Researcher: The target is the cytotoxic translational repressor of a toxin-antitoxin stability system from Halobacteria: MPRAPSKLRFLPSARDDLTDIQTHNPDHAGRIFRKIADWKEKIGWGRVPQQRLTYLSGSGGYNFYRERVGNSGYRVIYEISGDSMTVVAVLPKGDHTYDLDEFRRRMDRA

The starting nanobody, numbered sequentially along its chain, is: EVQLVESGGGLVQPGGSLTLSCAASGSISSSDPMAWYRQAPGKKRELVAGIFGGGSASYMDSVKGRFTISRDNAKNSVYLQMNSLRAEDTAVYYCAAFNLGVTVSPEVLLYWGQGTLVTVSS

The predicted pose of the binder on its target:
Amino acid sequence: MPRAPSKLRFLPSARDDLTDIQTHNPDHAGRIFRKIADWKEKIGWGRVPQQRLTYLSGSGGYNFYRERVGNSGYRVIYEISGDSMTVVAVLPKGDHTYDLDEFRRRMDRA
Amino acid sequence: EVQLVESGGGLVQPGGSLTLSCAASGSISSSDPMAWYRQAPGKKRELVAGIFGGGSASYMDSVKGRFTISRDNAKNSVYLQMNSLRAEDTAVYYCAAFNLGVTVSPEVLLYWGQGTLVTVSS
Repeated sequence: MPRAPSKLRFLPSARDDLTDIQTHNPDHAGRIFRKIADWKEKIGWGRVPQQRLTYLSGSGGYNFYRERVGNSGYRVIYEISGDSMTVVAVLPKGDHTYDLDEFRRRMDRA
Repeated sequence: EVQLVESGGGLVQPGGSLTLSCAASGSISSSDPMAWYRQAPGKKRELVAGIFGGGSASYMDSVKGRFTISRDNAKNSVYLQMNSLRAEDTAVYYCAAFNLGVTVSPEVLLYWGQGTLVTVSS
């Protein structure tokens, strides 16, 4: 039975991603922040932040999802388990094979 | 354990200017964002502007070019310069601080001030 998350988490490694983006592309960092702020507010209201989830894959007992950040060319990678929605990574658009093992390692370190 | 106190609200004519200030007490990292929100009567609270400690800022479309958010990390303060004010800018303005989490506790926390009223009216 799907449930709305009650917590938003932001991994230290995802914070590092955002700091790097802020240094090299501050307008996009701002757009990413607005997305995260919207998620936090929706969770605070007891609402599911996403109308539709874009599933990537599973690794190490985690299920990873992707959210586009407007037309910025960035993606937020997140995981939903229990009552938590966790921002795992913030990545630019590319010819990407997503590194699910890296996402799993980020989760495991937390 | 973060407390936010807004000031600078008031009554102003259309086309006028105001500067809102927000002083934070408690621990806010310079890497954690701060923001201004507003809530007009009968409407949902909306994000007006946000800023990181490094000065990177974002704005809602309707205020872009008119409002400027700035931050003084040494004073733990954030400001909103509002120019070319319009009647539709009338709202209670709230300062907000995001703790994006730390290694020990990655939960995002959101702190709110009590609000300061801005009325734009002839």

Modeller: Every structure and outcome here is computed rather than measured, from predicted complexes judged at their interface.

Researcher: What do Gly50Gln in the binder's CDR2 and Leu100Lys and Val108Thr in CDR3 do?

Modeller: The mutant scores far below the start. Binder Val108 lies against target Leu8, Arg9, Phe10 and Lys40, Leu100 grazes target Phe10, Arg15 and Leu18, and Gly50 skims target Phe33. Lysine may repel Arg15, and threonine puts a hydroxyl against nonpolar side chains, but the mutant has no reliable placement to check this against.

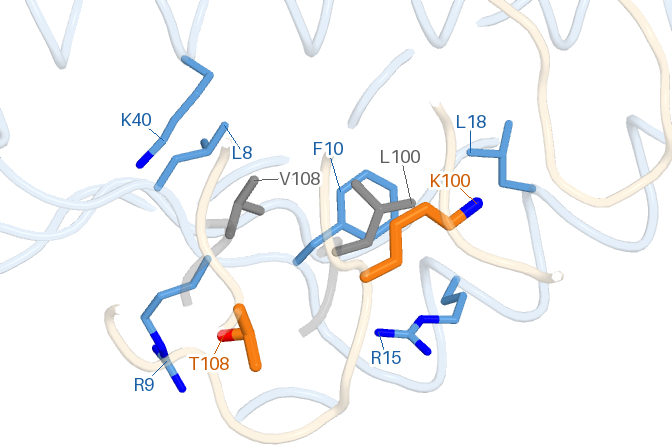
Val108Thr and Leu100Lys laid onto the earlier pose, with old side chains gray, new ones orange, and target Leu8, Phe10, Arg15 and Lys40 blue. Here and below, any dashes link polar atoms that lie close in one sampled model; some don't hold up in repeat predictions, and the text doesn't count them.

Researcher: What about Val102Thr and Thr103Ala in CDR3?

Modeller: This pair scores above the start and becomes the running best. Before and after, these positions only brush the target around Pro12 and Arg15. Binder Leu100 now rests against target Arg15, while binder Phe98 leaves target Lys40. The loop may settle better, though the changed residues' own contacts explain little.

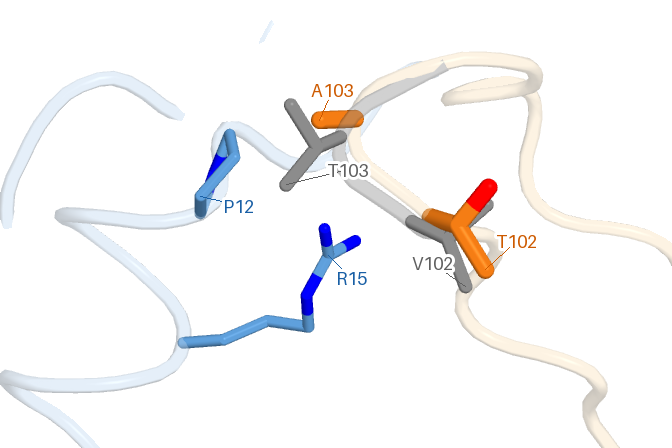
Val102Thr and Thr103Ala with target Pro12 and Arg15.

Researcher: And Phe52Pro and Tyr59Asp in CDR2, with Glu107Ala in CDR3?

Modeller: They fall far below the running best, and the prediction cannot settle on a complex. Binder Phe52 covers target Leu18, Gln22 and Phe33, Tyr59 skims target Arg34, and Glu107 lies against target Lys7. All three side chains shrink, and proline could also distort the backbone.

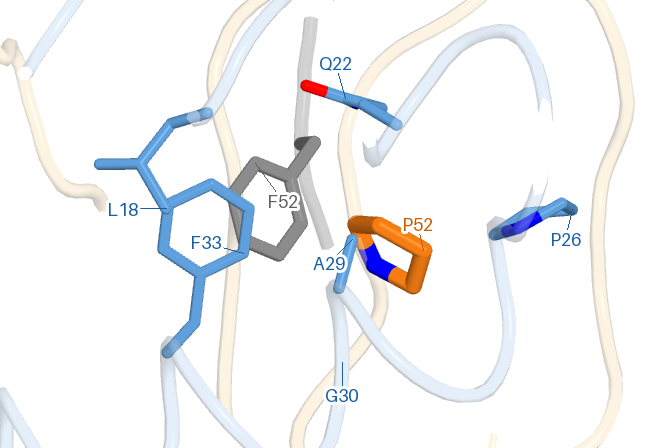
Phe52Pro with target Leu18, Gln22, Pro26, Ala29, Gly30 and Phe33.

Researcher: How do Ser31Asp in CDR1 and Leu109Pro in CDR3 fare?

Modeller: Far below the running best, with no dependable placement. Binder Ser31 has no consistent contact and Leu109 only grazes target Lys40, so lost contacts explain little. Proline might disturb neighbouring Val108, whose backbone hydrogen-bonds to that of target Leu8.

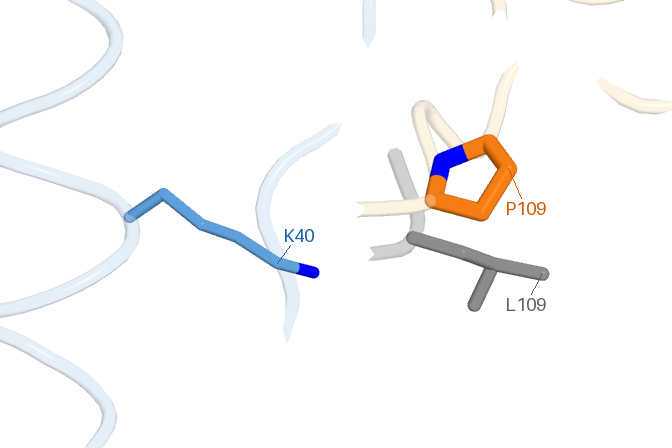
Leu109Pro with target Lys40.

Researcher: What happens with Pro33Ile in CDR1, plus Leu100Glu and Val108Tyr?

Modeller: The mutant scores far below the running best, and its position on the target is uncertain. Binder Pro33 meets target Phe33, Leu100 meets target Arg15, and Val108 fits against the target's Leu8 to Phe10 strand. Tyrosine may be too bulky there, and any attraction between glutamate and Arg15 fails to rescue the combination.

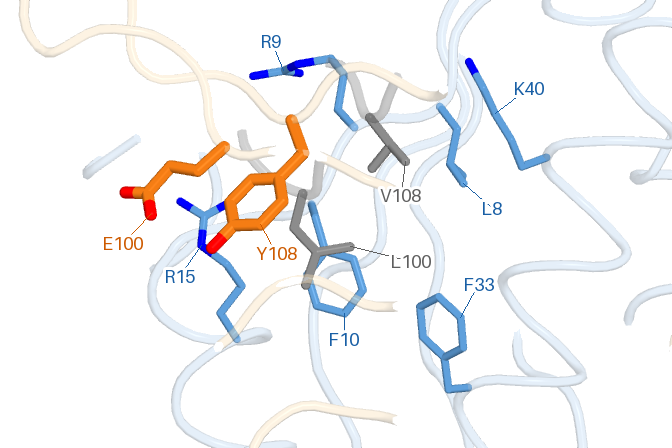
Val108Tyr and Leu100Glu laid onto the earlier pose, with target Leu8, Phe10, Arg15 and Phe33.

Researcher: What of Phe52Leu, Leu100Ile and, further along CDR3, Leu110Phe?

Modeller: Together they land far below the running best. Each keeps its predecessor's packing partners, but binder position 100 loses its backbone hydrogen bond to target Arg15, and Val108 loses one to target Lys40. New framework contacts with target Ala37 and Glu41 do not make up the difference. All three remain hydrophobic, which suggests that shape matters too.

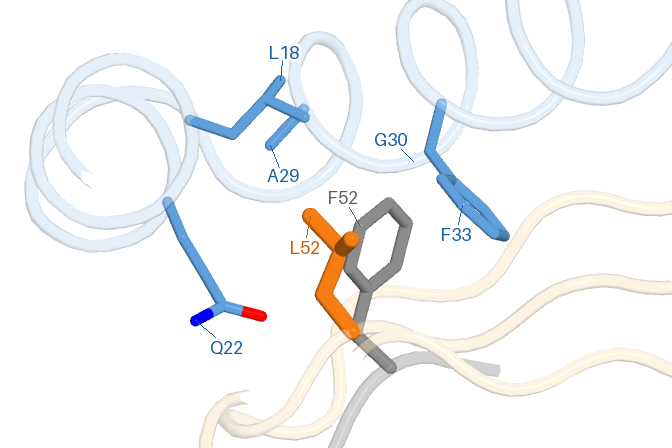
Phe52Leu with target Leu18, Gln22, Ala29, Gly30 and Phe33.

Researcher: And Pro33Met, with Gly53Arg and Ala57Thr in CDR2?

Modeller: This mutant scores above the running best and replaces it. Methionine keeps proline's contact with target Phe33, and Thr57 now brushes target Pro26 and Asp27. Binder Asp32, Leu47 and Phe52 gain packing against target Phe33, Gly30 and Pro26, respectively. That broader fit may outweigh placing the positive Arg53 near target Arg15, but no single change can take the credit.

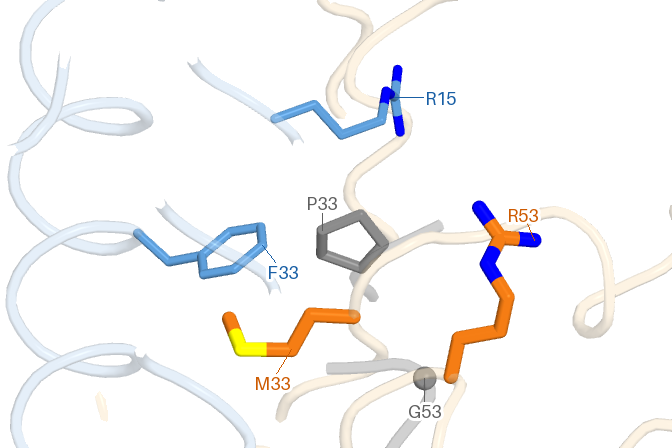
Pro33Met and Gly53Arg with target Arg15 and Phe33.

Researcher: What do Glu107Lys and Leu110Tyr do in CDR3?

Modeller: They score far below the running best. Binder Glu107 lies against target Lys7 and forms a salt bridge with target Lys40. Lysine loses both contacts and probably suits these positive neighbours poorly. Tyrosine at 110 keeps target Lys40 but loses Ala37, which may also contribute.

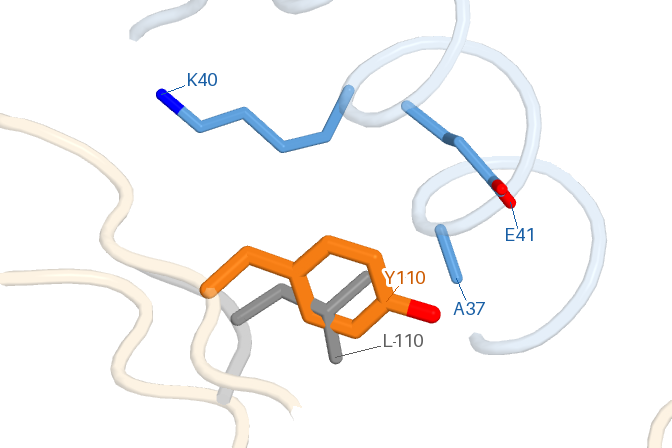
Leu110Tyr with target Ala37, Lys40 and Glu41.

Researcher: How about Asp32Asn in CDR1 with Gly101Tyr in CDR3?

Modeller: The result is far below the running best. Binder Asp32 pairs its charge with target Arg15 and touches target Phe33, whereas neutral asparagine holds neither. Tyrosine leans on Arg15 but lacks glycine's backbone hydrogen bond to it. Losing both polar links plausibly hurts, and the salt bridge from binder Arg45 to target Glu41 disappears too.

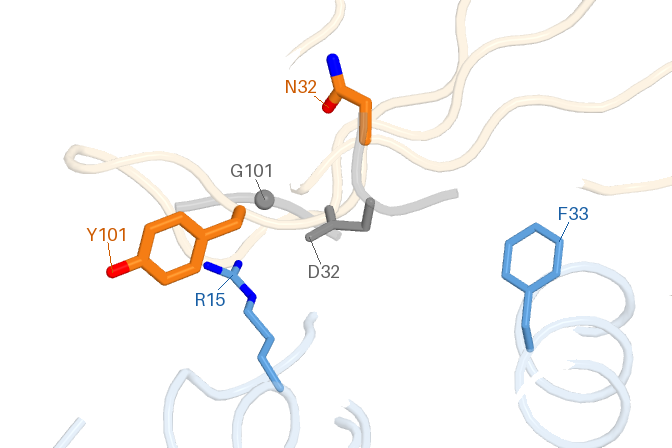
Gly101Tyr and Asp32Asn with target Arg15 and Phe33.

Researcher: And Ser56His in CDR2 with Leu110Asn?

Modeller: That mutant scores below the running best. Serine hydrogen-bonds to the backbone of target Gln22, while histidine bonds to and rests on target Pro26 instead. Asparagine keeps target Lys40 but loses Ala37, and binder Ser58 loses its hydrogen bond to target Asp27. Either the altered CDR2 bonds or a polar residue at 110 could be responsible.

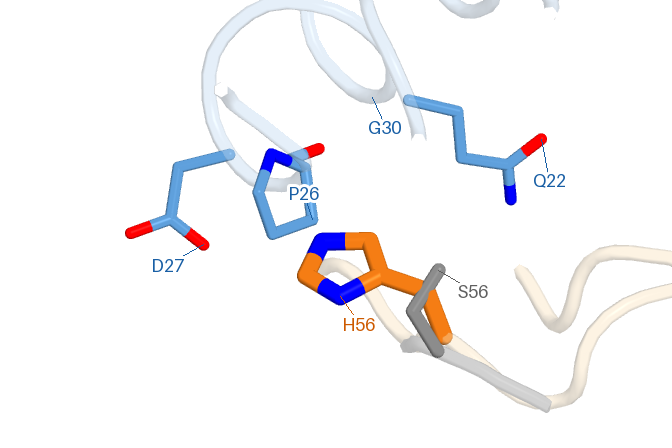
Ser56His, with the old binder laid onto the new pose, beside target Gln22, Pro26, Asp27 and Gly30.

Researcher: What comes of Met33Ile in CDR1 and Phe98Arg in CDR3?

Modeller: They drop far below the running best, leaving no trustworthy complex. Both original residues press against target Phe33, and Phe98 also covers target Ala37. Arginine would bring a charge into this nonpolar patch, a likely cost, though branched isoleucine may also fit poorly.

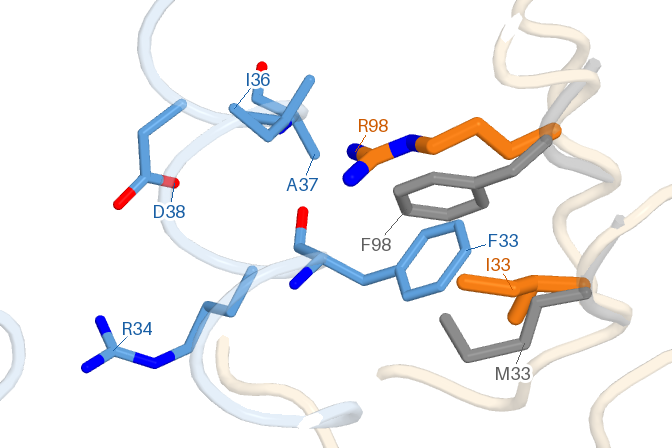
Phe98Arg and Met33Ile laid onto the earlier pose, with target Phe33, Arg34, Ile36, Ala37 and Asp38.

Researcher: And Phe52Glu with Val108Trp?

Modeller: This pair scores far below the running best and cannot be placed with confidence. Binder Phe52 spans target Gln22, Pro26, Ala29 and Phe33, a mostly nonpolar surface unlikely to welcome glutamate. Tryptophan may crowd the spot where Val108 pairs with target Leu8.

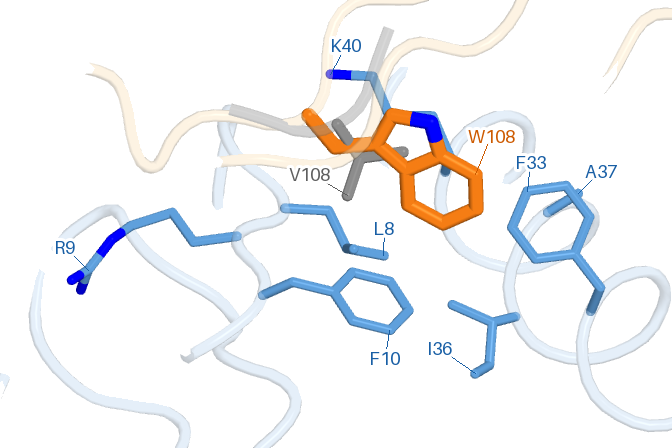
Val108Trp with target Leu8, Arg9, Phe10, Ile36 and Lys40.

Researcher: What about Leu109Tyr and Leu110Val in CDR3?

Modeller: The mutant scores above the running best, so both changes carry forward. Tyrosine grazes target Lys40, where Leu109 has no consistent contact. Valine keeps Lys40 and gives up target Ala37, so that contact seems dispensable at 110. Binder Leu100 now reaches target Ile36, perhaps because the loop seats better.

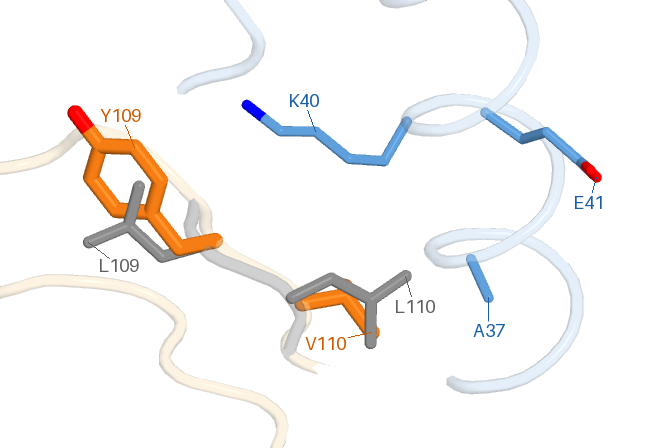
Leu109Tyr and Leu110Val with target Ala37, Lys40 and Glu41.

Researcher: How do Ser58Phe in CDR2 and Leu100Asn compare?

Modeller: They come in below the running best. Phenylalanine trades serine's hydrogen bond to target Asp27 for packing against Asp27 and Gly30, and binder Ser56 and Tyr59 lose hydrogen bonds too. Asparagine retains target Phe10, Arg15 and Phe33 but loses Ile36. A polar site gains a greasy residue and a greasy site a polar one, and either may hurt.

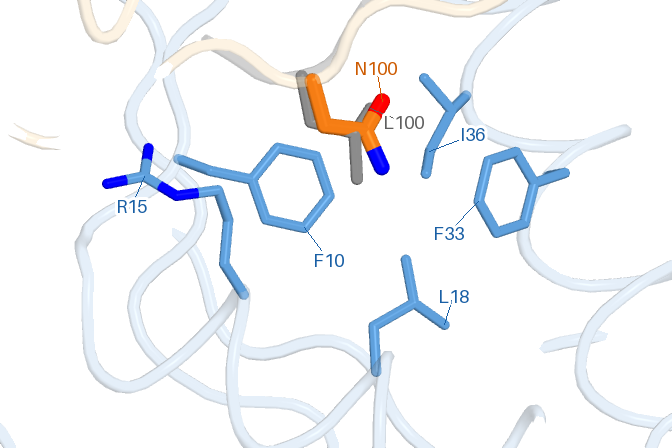
Leu100Asn with target Phe10, Arg15, Leu18, Phe33 and Ile36.

Researcher: And Phe52Tyr with Tyr109Phe?

Modeller: They score about level with the running best, which stays. Tyr52 keeps the ring's contacts and adds hydrogen bonds to the backbone of target Pro26 and Gly30, while binder Ser58 now touches target Asp27 without bonding to it. These effects may cancel. Either ring at 109 only skims target Lys40.

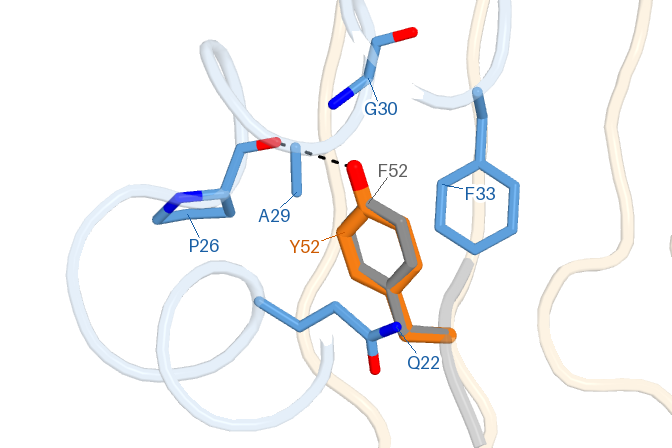
Phe52Tyr with target Gln22, Pro26, Ala29, Gly30 and Phe33.

Researcher: What do Ser56Gly and Phe98Leu do?

Modeller: That mutant scores far below the running best. Glycine loses serine's hydrogen bond to target Gln22, and binder Ser58 and Tyr59 lose theirs to target Asp27. Leucine still meets target Phe33 and Ala37, but without an aromatic face. A looser CDR2, thinner packing or both could explain it.

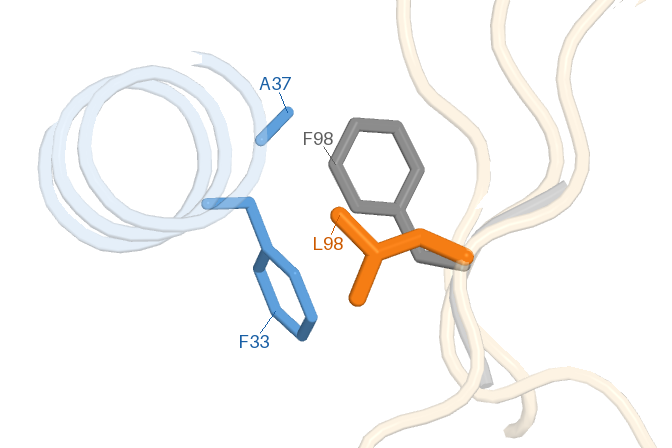
Phe98Leu with target Phe33 and Ala37.

Researcher: Which design is best overall?

Modeller: The one carrying Pro33Met, Gly53Arg, Ala57Thr, Val102Thr, Thr103Ala, Leu109Tyr and Leu110Val. It scores far above the start, with a confidently predicted interface: EVQLVESGGGLVQPGGSLTLSCAASGSISSSDMMAWYRQAPGKKRELVAGIFRGGSTSYMDSVKGRFTISRDNAKNSVYLQMNSLRAEDTAVYYCAAFNLGTAVSPEVYVYWGQGTLVTVSS

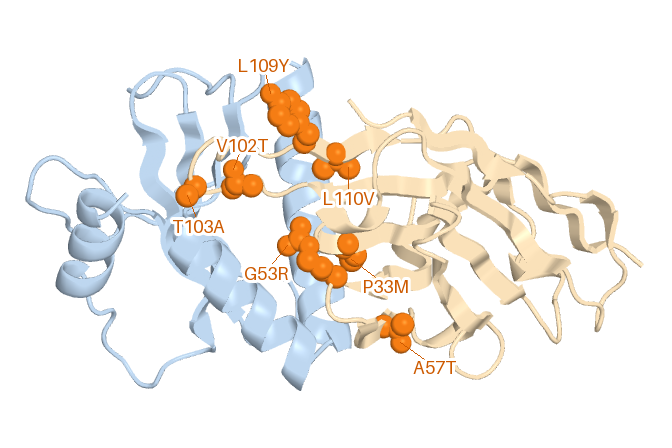
The final complex, with the target pale blue, the binder pale orange and side chains that differ from the start as orange spheres.

Researcher: What does this target want from a binder?

Modeller: The predictions favor hydrophobic cover for the helical face around target Phe33: an aromatic ring at binder position 52, phenylalanine at 98, leucine at 100 and methionine at 33. Along the target's strand, binder Pro106 and Val108 pair backbones with Phe10 and Leu8, and compact Val110 rests on target Lys40.

Around that core they favor acidic binder residues at 32 and 107 for target Arg15 and Lys40, glycine at 101 with its backbone bond to Arg15, and serines at 56 and 58 for target Gln22 and Asp27. Framework Arg45 and Lys64 add salt bridges to target Glu41 and Asp27.

They disfavor charged or smaller residues at binder positions 52 and 98, polar ones at 100, bulk at 108, proline at 109 and loss of either acid. Every mutant combines changes, so these preferences for single positions remain inferences.